Biochemist: Our target is a putative site-specific integrase-resolvase from Haloechinothrix halophila, or perhaps one domain of it. The binder is a 94-residue minibinder. Here are both sequences.
Target: MSALLDDHGRLTKDEIESLPRVLTPSEFARLFGVGKSTVYDAIGTGRLPIEPIRIGNRWMFPTLPVIRLLGYEADRAAAEEGR
Starting binder: PSELDRLVREHDRAVAEVEALARAVGDERDTRPARVKLDIVKEGSEHKVEELRRSLARARGRRERAARIRRQIRGQAAKLRRKVREVRAILAAQ

The predicted pose of the binder on its target:
């Protein structure tokens, strides 16, 4: 996964469509240009704007809420509806 | 005021700098990624400092361990200020 948001602040339509349906904490950290340990520390607060989910022993971030937070939900939803 | 009190105040000031930049960046589509980055790093740093303060309390009587923990707390303030500079640089390049 490229460093998508830390340099530009925007994702292309192709980049949005290529995101996995859930993000690992490492992928989430890379997406926002922050350290992985910072993300784990922030999960502990319960105050992240994207609520992670627990899958087995791992934290994961659902991608759709991330896209929605960033204002891209219409682009992803339109692409899925046009399938 | 104690050394810990000074370090906590230094970190509180760095948090305020992050919060001020987040307000200035706003909540527009083009700036929201920077806003979210600032929110994540602030929350993570606040949680880390709270953990470090508890660890420092447990390190009572252990001078070298306490000194390392104090350096980690000071490092958190520096980390936040560096992130502020990075976000400002990213926004200025746009």
């Amino acid at each position: 996964m490229s460093a998508l948001l830390d340099d530009h602040g925007r994702l292309t339509k192709d980049e949005i469509e290529s995101l996995p349906r859930v993000l690992t904490p490492s992928e989430f950290a890379r997406l926002f240009g922050v350290g992985k340990s910072t993300v784990y520390d922030a999960i502990g607060t319960g105050r992240l704007p994207i609520e992670p989910i627990r899958i087995g022993n791992r934290w994961m971030f659902p991608t759709l809420p991330v896209i929605r937070l960033l204002g891209y939900e219409a682009d992803r939803a339109a692409a899925e509806e046009g399938r | 005021p104690s050394e810990l009190d000074r370090l906590v105040r230094e970190h509180d000031r760095a948090v305020a700098e992050v919060e001020a930049l987040a307000r200035a960046v706003g909540d527009e589509r083009d700036t929201r990624p920077a806003r979210v980055k600032l929110d994540i790093v602030k929350e993570g740093s606040e949680h880390k400092v709270e953990e470090l303060r508890r660890s420092l309390a447990r390190a009572r009587g252990r001078r070298e361990r306490a000194a390392r923990i104090r350096r980690q707390i000071r490092g958190q303030a520096a980390k936040l200020r560096r992130k502020v500079r990075e976000v400002r640089a990213i926004l200025a390049a746009q």
Where does the binder sit?

Structural biologist: Mostly along its second helix. Target Phe28, Phe32, Leu48 and Leu69 offer greasy surface, while target Asp6, Asp7, Asp41 and Arg47 bring charge. Binder Ile40 and Val36 cover the greasy part, and binder Lys48 and Glu43 face Asp41 and Arg47. The structures and the binding outcomes we discuss are all computed, and only experiments could confirm them.

Biochemist: Start with K48Y/E51L, two helix 2 mutations near target Asp41. Would they leave the binder binding any differently from the running best, which is now the starting design?

Structural biologist: Yes, more weakly, by prediction, so the starting design stays. Tyr48 still rests against target Asp41, Leu51 has no steady contact, and binder His47 loses its hydrogen bond to the Asp41 backbone. Losing the lysine's positive charge beside an aspartate probably hurts. Removing Glu51, a like charge near Asp41, doesn't make up for it, though the pair can't be separated.

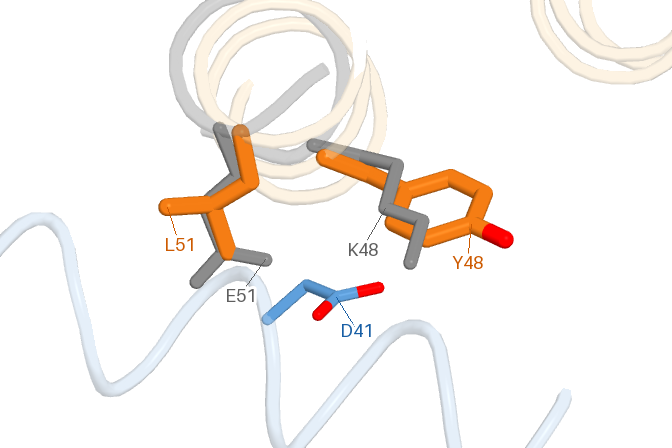
Close-up of K48Y/E51L, with the old side chains gray, the new ones orange and target Asp41 blue. Here and below, any dashes link polar atoms that lie close in one sampled model; some don't hold up in repeat predictions, and the text doesn't count them.

Biochemist: Next is K37N, also in helix 2. What is the expected outcome relative to the running best?

Structural biologist: Likely impaired, and by a large margin, so it is dropped. Lys37 lies against target Asp6 and Gly33. Asn37 instead hydrogen-bonds to the backbone of target Phe32 and Gly33, yet the prediction still falls. I infer that a short, uncharged side chain is a poor substitute for lysine near Asp6.

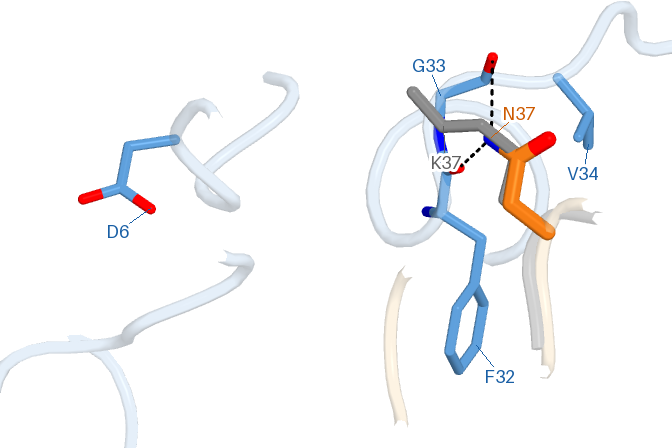
Close-up of K37N with target Asp6, Phe32, Gly33 and Val34.

Biochemist: Now R32F/E43D. Arg32 contacts target Leu69, and Glu43 pairs with target Arg47. Does the candidate help, hurt, or come out neutral?

Structural biologist: It hurts, severely, in the predictions, and the starting design remains the running best. Arg32 gives up a side chain that hydrogen-bonds to the Leu69 backbone, and Glu43 gives up a salt bridge. The model offers no dependable placement for the new side chains, so the contacts can't tell us why or which mutation matters more.

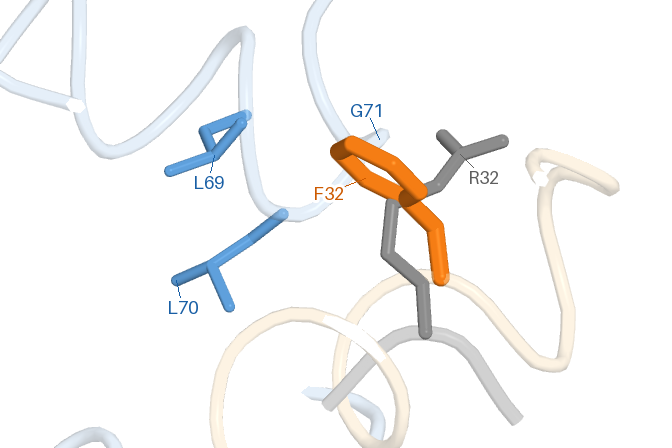
Close-up of R32F with target Leu69, Leu70 and Gly71.

Biochemist: I40V/G44K trims a greasy residue and adds a long charged one. Is this variant worse at binding the target than the running best?

Structural biologist: Yes, it is predicted to be much worse, and it isn't kept. Ile40 packs against target Phe28, Phe32 and Leu48, while Gly44 makes only light contact with target Thr38, Asp41 and Ala42. The new pose is again unreliable. Lysine's bulk where glycine sat close to the target is one plausible problem, but the smaller Val40 could contribute too.

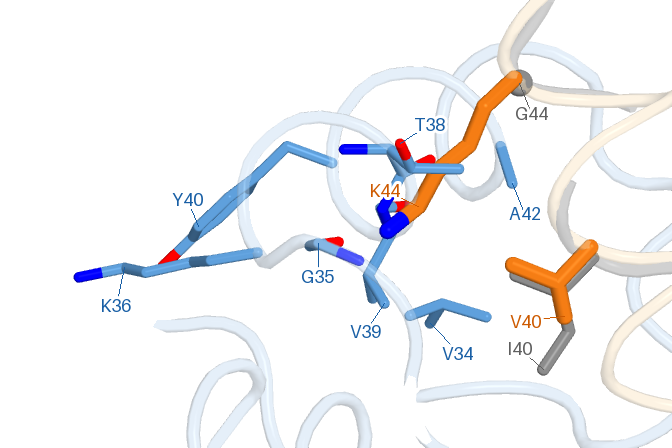
Close-up of I40V/G44K, laid onto the earlier design's pose, with target Val34, Gly35, Lys36, Thr38, Val39, Tyr40 and Ala42.

Biochemist: Then V41N, a single mutation in the same helix. Would it change binding relative to the running best?

Structural biologist: Yes, more weakly, by prediction, so we don't carry it forward. Val41 grazes target Thr38; Asn41 grazes Thr38 and Val34. The contacts hardly change and don't explain much, but a polar side chain is probably less at home than valine beside Val34.

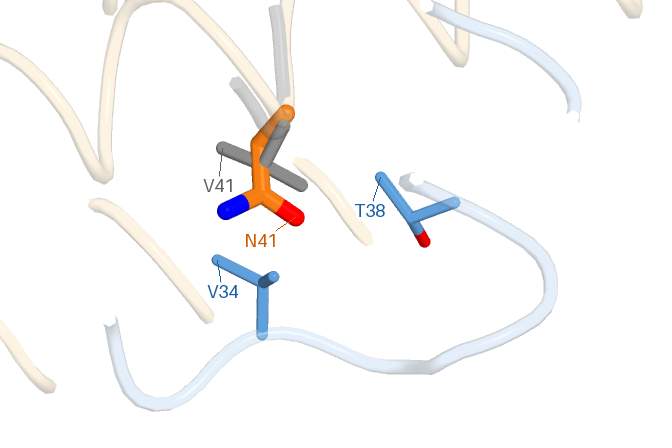
Close-up of V41N with target Val34 and Thr38.

Biochemist: Back to position 37 with K37L. What outcome do you expect against the running best?

Structural biologist: Likely impaired, again by a large margin, and the starting design stands. Leu37 packs on target Val34 but leaves Asp6 and Gly33. Since leucine is fairly large, lost size alone seems an unlikely explanation; the missing positive charge is the likelier one.

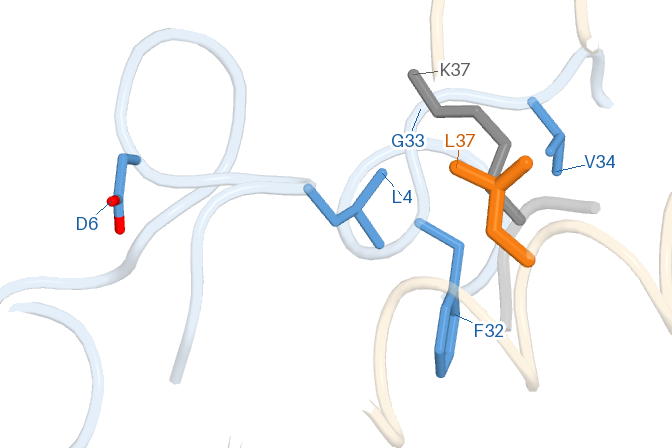
Close-up of K37L with target Leu4, Asp6, Phe32, Gly33 and Val34.

Biochemist: K37R/E43V keeps a positive charge at 37 but removes the negative one at 43. How do you rate it?

Structural biologist: Neutral, as predicted, so the running best doesn't change. Arg37 hydrogen-bonds to the target Phe32 backbone. Val43 swaps the salt bridge for packing on target Ala42, Thr45 and Arg47. That suggests a greasy residue can stand in for Glu43, although one mutation could be masking the other.

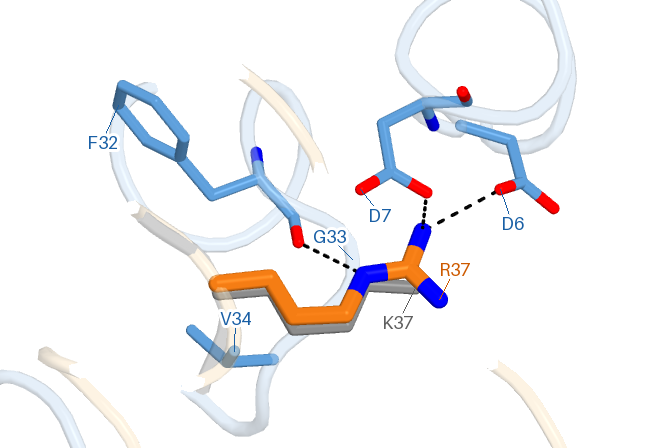
Close-up of K37R with target Asp6, Asp7, Phe32, Gly33 and Val34.

Biochemist: R29E/K37R reuses that arginine and reverses the charge on a loop residue. Is the variant worse than the running best?

Structural biologist: Yes, it is predicted to be worse, and it is set aside. Arg29 has a salt bridge with target Asp75 and packs on target Tyr72, despite sitting near target Arg10. Glu29 keeps neither contact and packs on Gly71, while Arg37 reaches target Leu5 and Phe32. The lost charge pairing at 29 is a reasonable suspect, but this pair doesn't prove it.

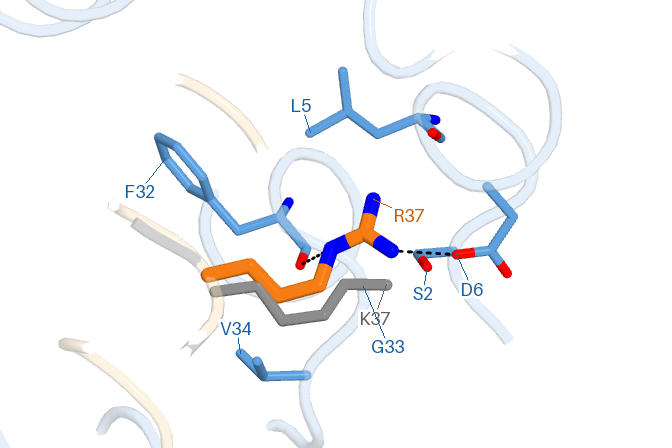
Close-up of K37R with target Ser2, Leu5, Asp6, Phe32, Gly33 and Val34.

Biochemist: Consider P33H, near the start of helix 2. Would it leave the binder binding any differently?

Structural biologist: Yes, more strongly, by prediction, so P33H becomes the running best. Pro33 packs on target Leu5, Gly9 and Leu70. His33 keeps Gly9 and Leu70, adds Phe32, and hydrogen-bonds to the Leu31 backbone. The likely gain is a side chain that can form hydrogen bonds, which proline's cannot.

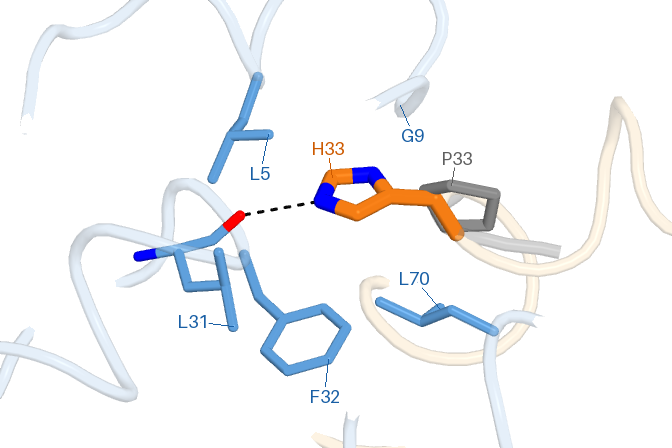
Close-up of P33H with target Leu5, Gly9, Leu31, Phe32 and Leu70.

Biochemist: On that background, A34L/E43L puts in two leucines. What is the expected outcome?

Structural biologist: Likely improved, and the pair is carried forward with P33H. Leu34 only skims target Asp7. Leu43 gives up the salt bridge but packs on target Ala42, Arg47 and Leu48. His33 shifts as well, now hydrogen-bonding to the Asp7 and Gly9 backbones. Added greasy contact at 43 may help, but the two leucines arrived together and neither can claim the credit.

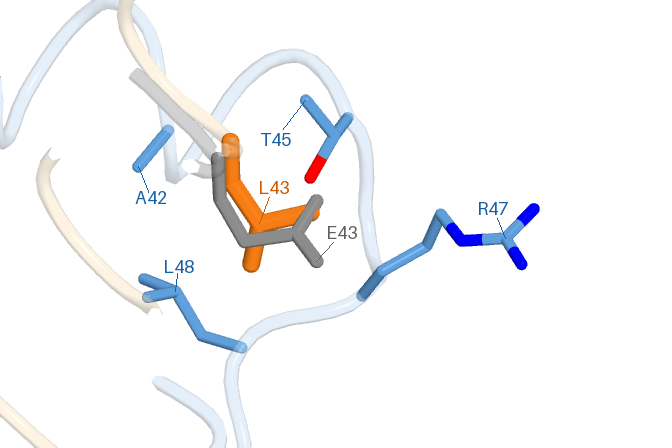
Close-up of E43L with target Ala42, Thr45, Arg47 and Leu48.

Biochemist: K48R is a like-for-like charge swap opposite target Asp41. Helps, hurts, or neutral?

Structural biologist: Neutral, in the predictions, so Lys48 stays. Arg48 packs on Asp41 as lysine does and adds a salt bridge. Both side chains are long and positive, which probably explains why they score alike.

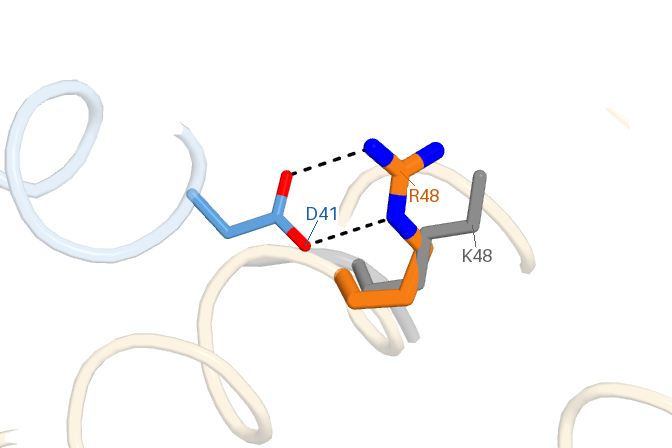
Close-up of K48R with target Asp41.

Biochemist: What about H33R, at the position that became histidine? Is it worse than the running best?

Structural biologist: No, it is predicted to be equivalent, and His33 is retained. His33 hydrogen-bonds to the backbone of target Asp6, Asp7 and Gly9. Arg33 does so with Arg10 and Leu31 instead, and packs on Gly9, Leu11 and Phe32. Both are polar side chains able to hydrogen-bond, which may be what matters here.

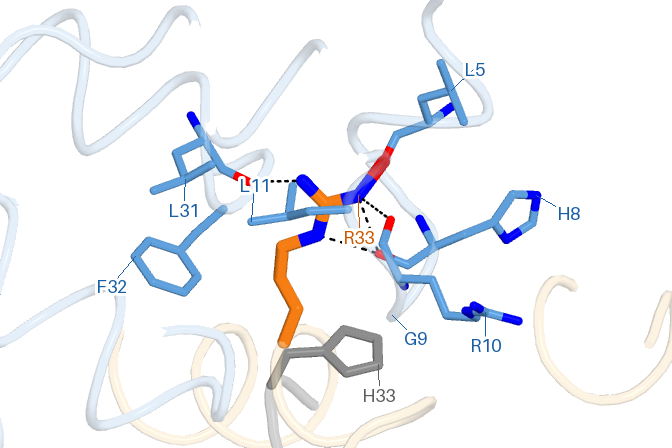
Close-up of H33R with target Leu5, His8, Gly9, Arg10, Leu11, Leu31 and Phe32.

Biochemist: V41L/H47Q makes two modest changes in helix 2. Would binding differ from the running best?

Structural biologist: No, essentially no differently, by prediction, and the running best stands. Leu41 still packs on target Val34, so greasy is kept for greasy. Gln47 holds on to target Asp41 and Thr45 but loses Gly44. His33 also loses some contacts, without a visible penalty.

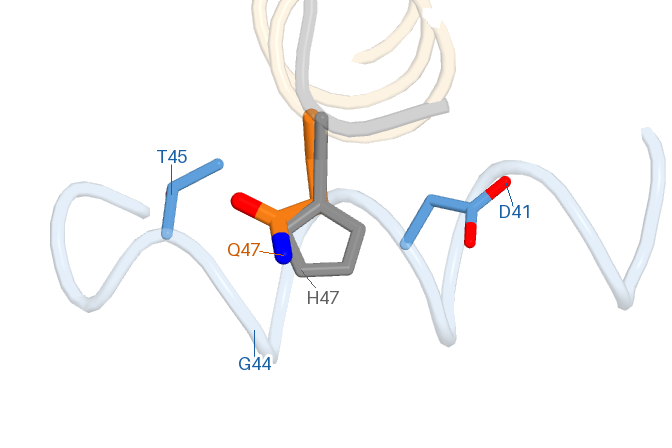
Close-up of H47Q with target Asp41, Gly44 and Thr45.

Biochemist: D30E/K79A pairs a loop mutation with one in helix 3. What do you expect?

Structural biologist: Likely comparable, so neither mutation is adopted. Glu30 has no steady contact, where Asp30 only brushed target Asp7, His8 and Gly9. Ala79 loses the lysine's hydrogen bond to target Thr38. That bond appears to count for little, unless D30E offsets its loss.

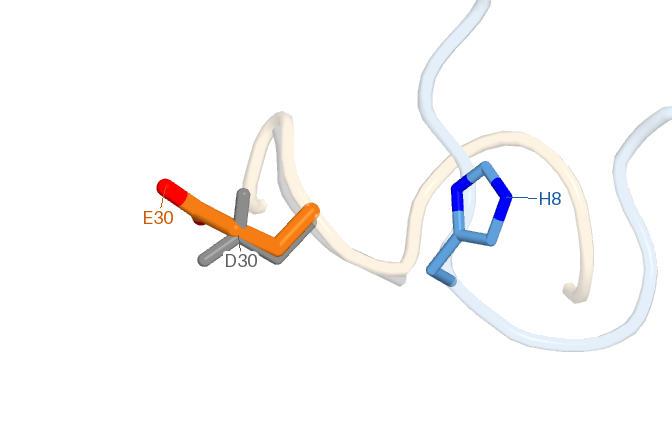
Close-up of D30E with target His8.

Biochemist: L43H tests one of the adopted leucines by itself. How does it rate?

Structural biologist: It hurts, by prediction, and Leu43 stays. His43 still packs on target Arg47 but loses Ala42 and Leu48. Other hydrogen bonds appear, including binder His47 to the Asp41 backbone, yet they don't rescue it. A more polar side chain seems to suit this patch less well than leucine.

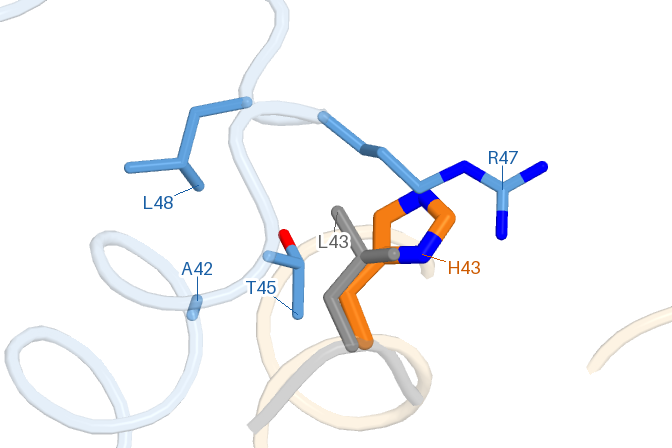
Close-up of L43H with target Ala42, Thr45, Arg47 and Leu48.

Biochemist: And K48R/E64R, which adds a helix 3 mutation to the earlier arginine. Is this variant worse than the running best?

Structural biologist: No, it is predicted to be equivalent, and the running best is unchanged. Arg48 again packs on target Asp41. Residue 64 has no steady target contact before or after, so a small effect there is unsurprising.

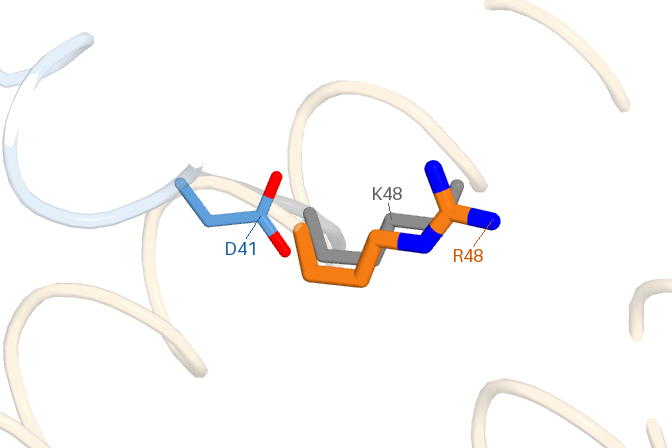
Close-up of K48R with target Asp41.

Biochemist: So which design comes out on top?

Structural biologist: The one carrying P33H/A34L/E43L, predicted to bind far better than the starting design.
Final binder: PSELDRLVREHDRAVAEVEALARAVGDERDTRHLRVKLDIVKLGSEHKVEELRRSLARARGRRERAARIRRQIRGQAAKLRRKVREVRAILAAQ

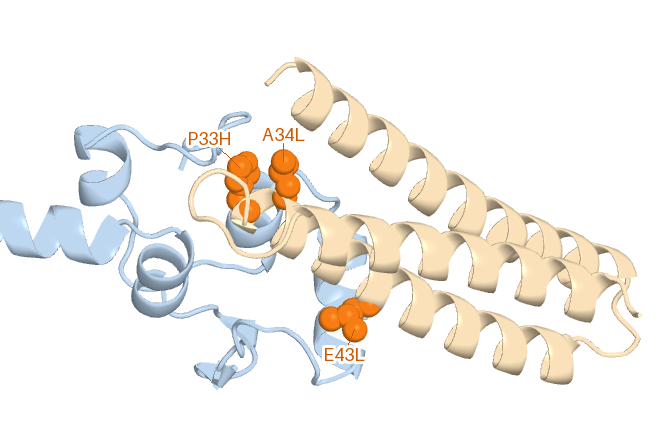
The whole final complex, with the target pale blue, the binder pale orange and the side chains that differ from the start shown as orange spheres.

Biochemist: What does this target want from a binder?

Structural biologist: The predictions favor a second helix that is greasy in the middle and positively charged at chosen points. At 37, keep lysine: asparagine and leucine both fare much worse, and arginine looks tolerable, though it was only tried alongside other mutations. At 48, lysine or arginine suits target Asp41. At 33, histidine beats proline and arginine matches it, so favor a side chain that can hydrogen-bond, without counting on any one bond, since these shift between models.

Biochemist: And the greasy positions?

Structural biologist: At 43, leucine is favored over histidine near target Ala42 and Leu48; its edge over glutamate is less certain, because A34L came with it. At 41, stay nonpolar, as asparagine is predicted to weaken binding. Keep Ile40, Gly44 and Arg32 as they are, since the candidates that changed them fell sharply, though always in pairs. Be wary, too, of a negative charge at 29. Positions 64 and 79 look more forgiving.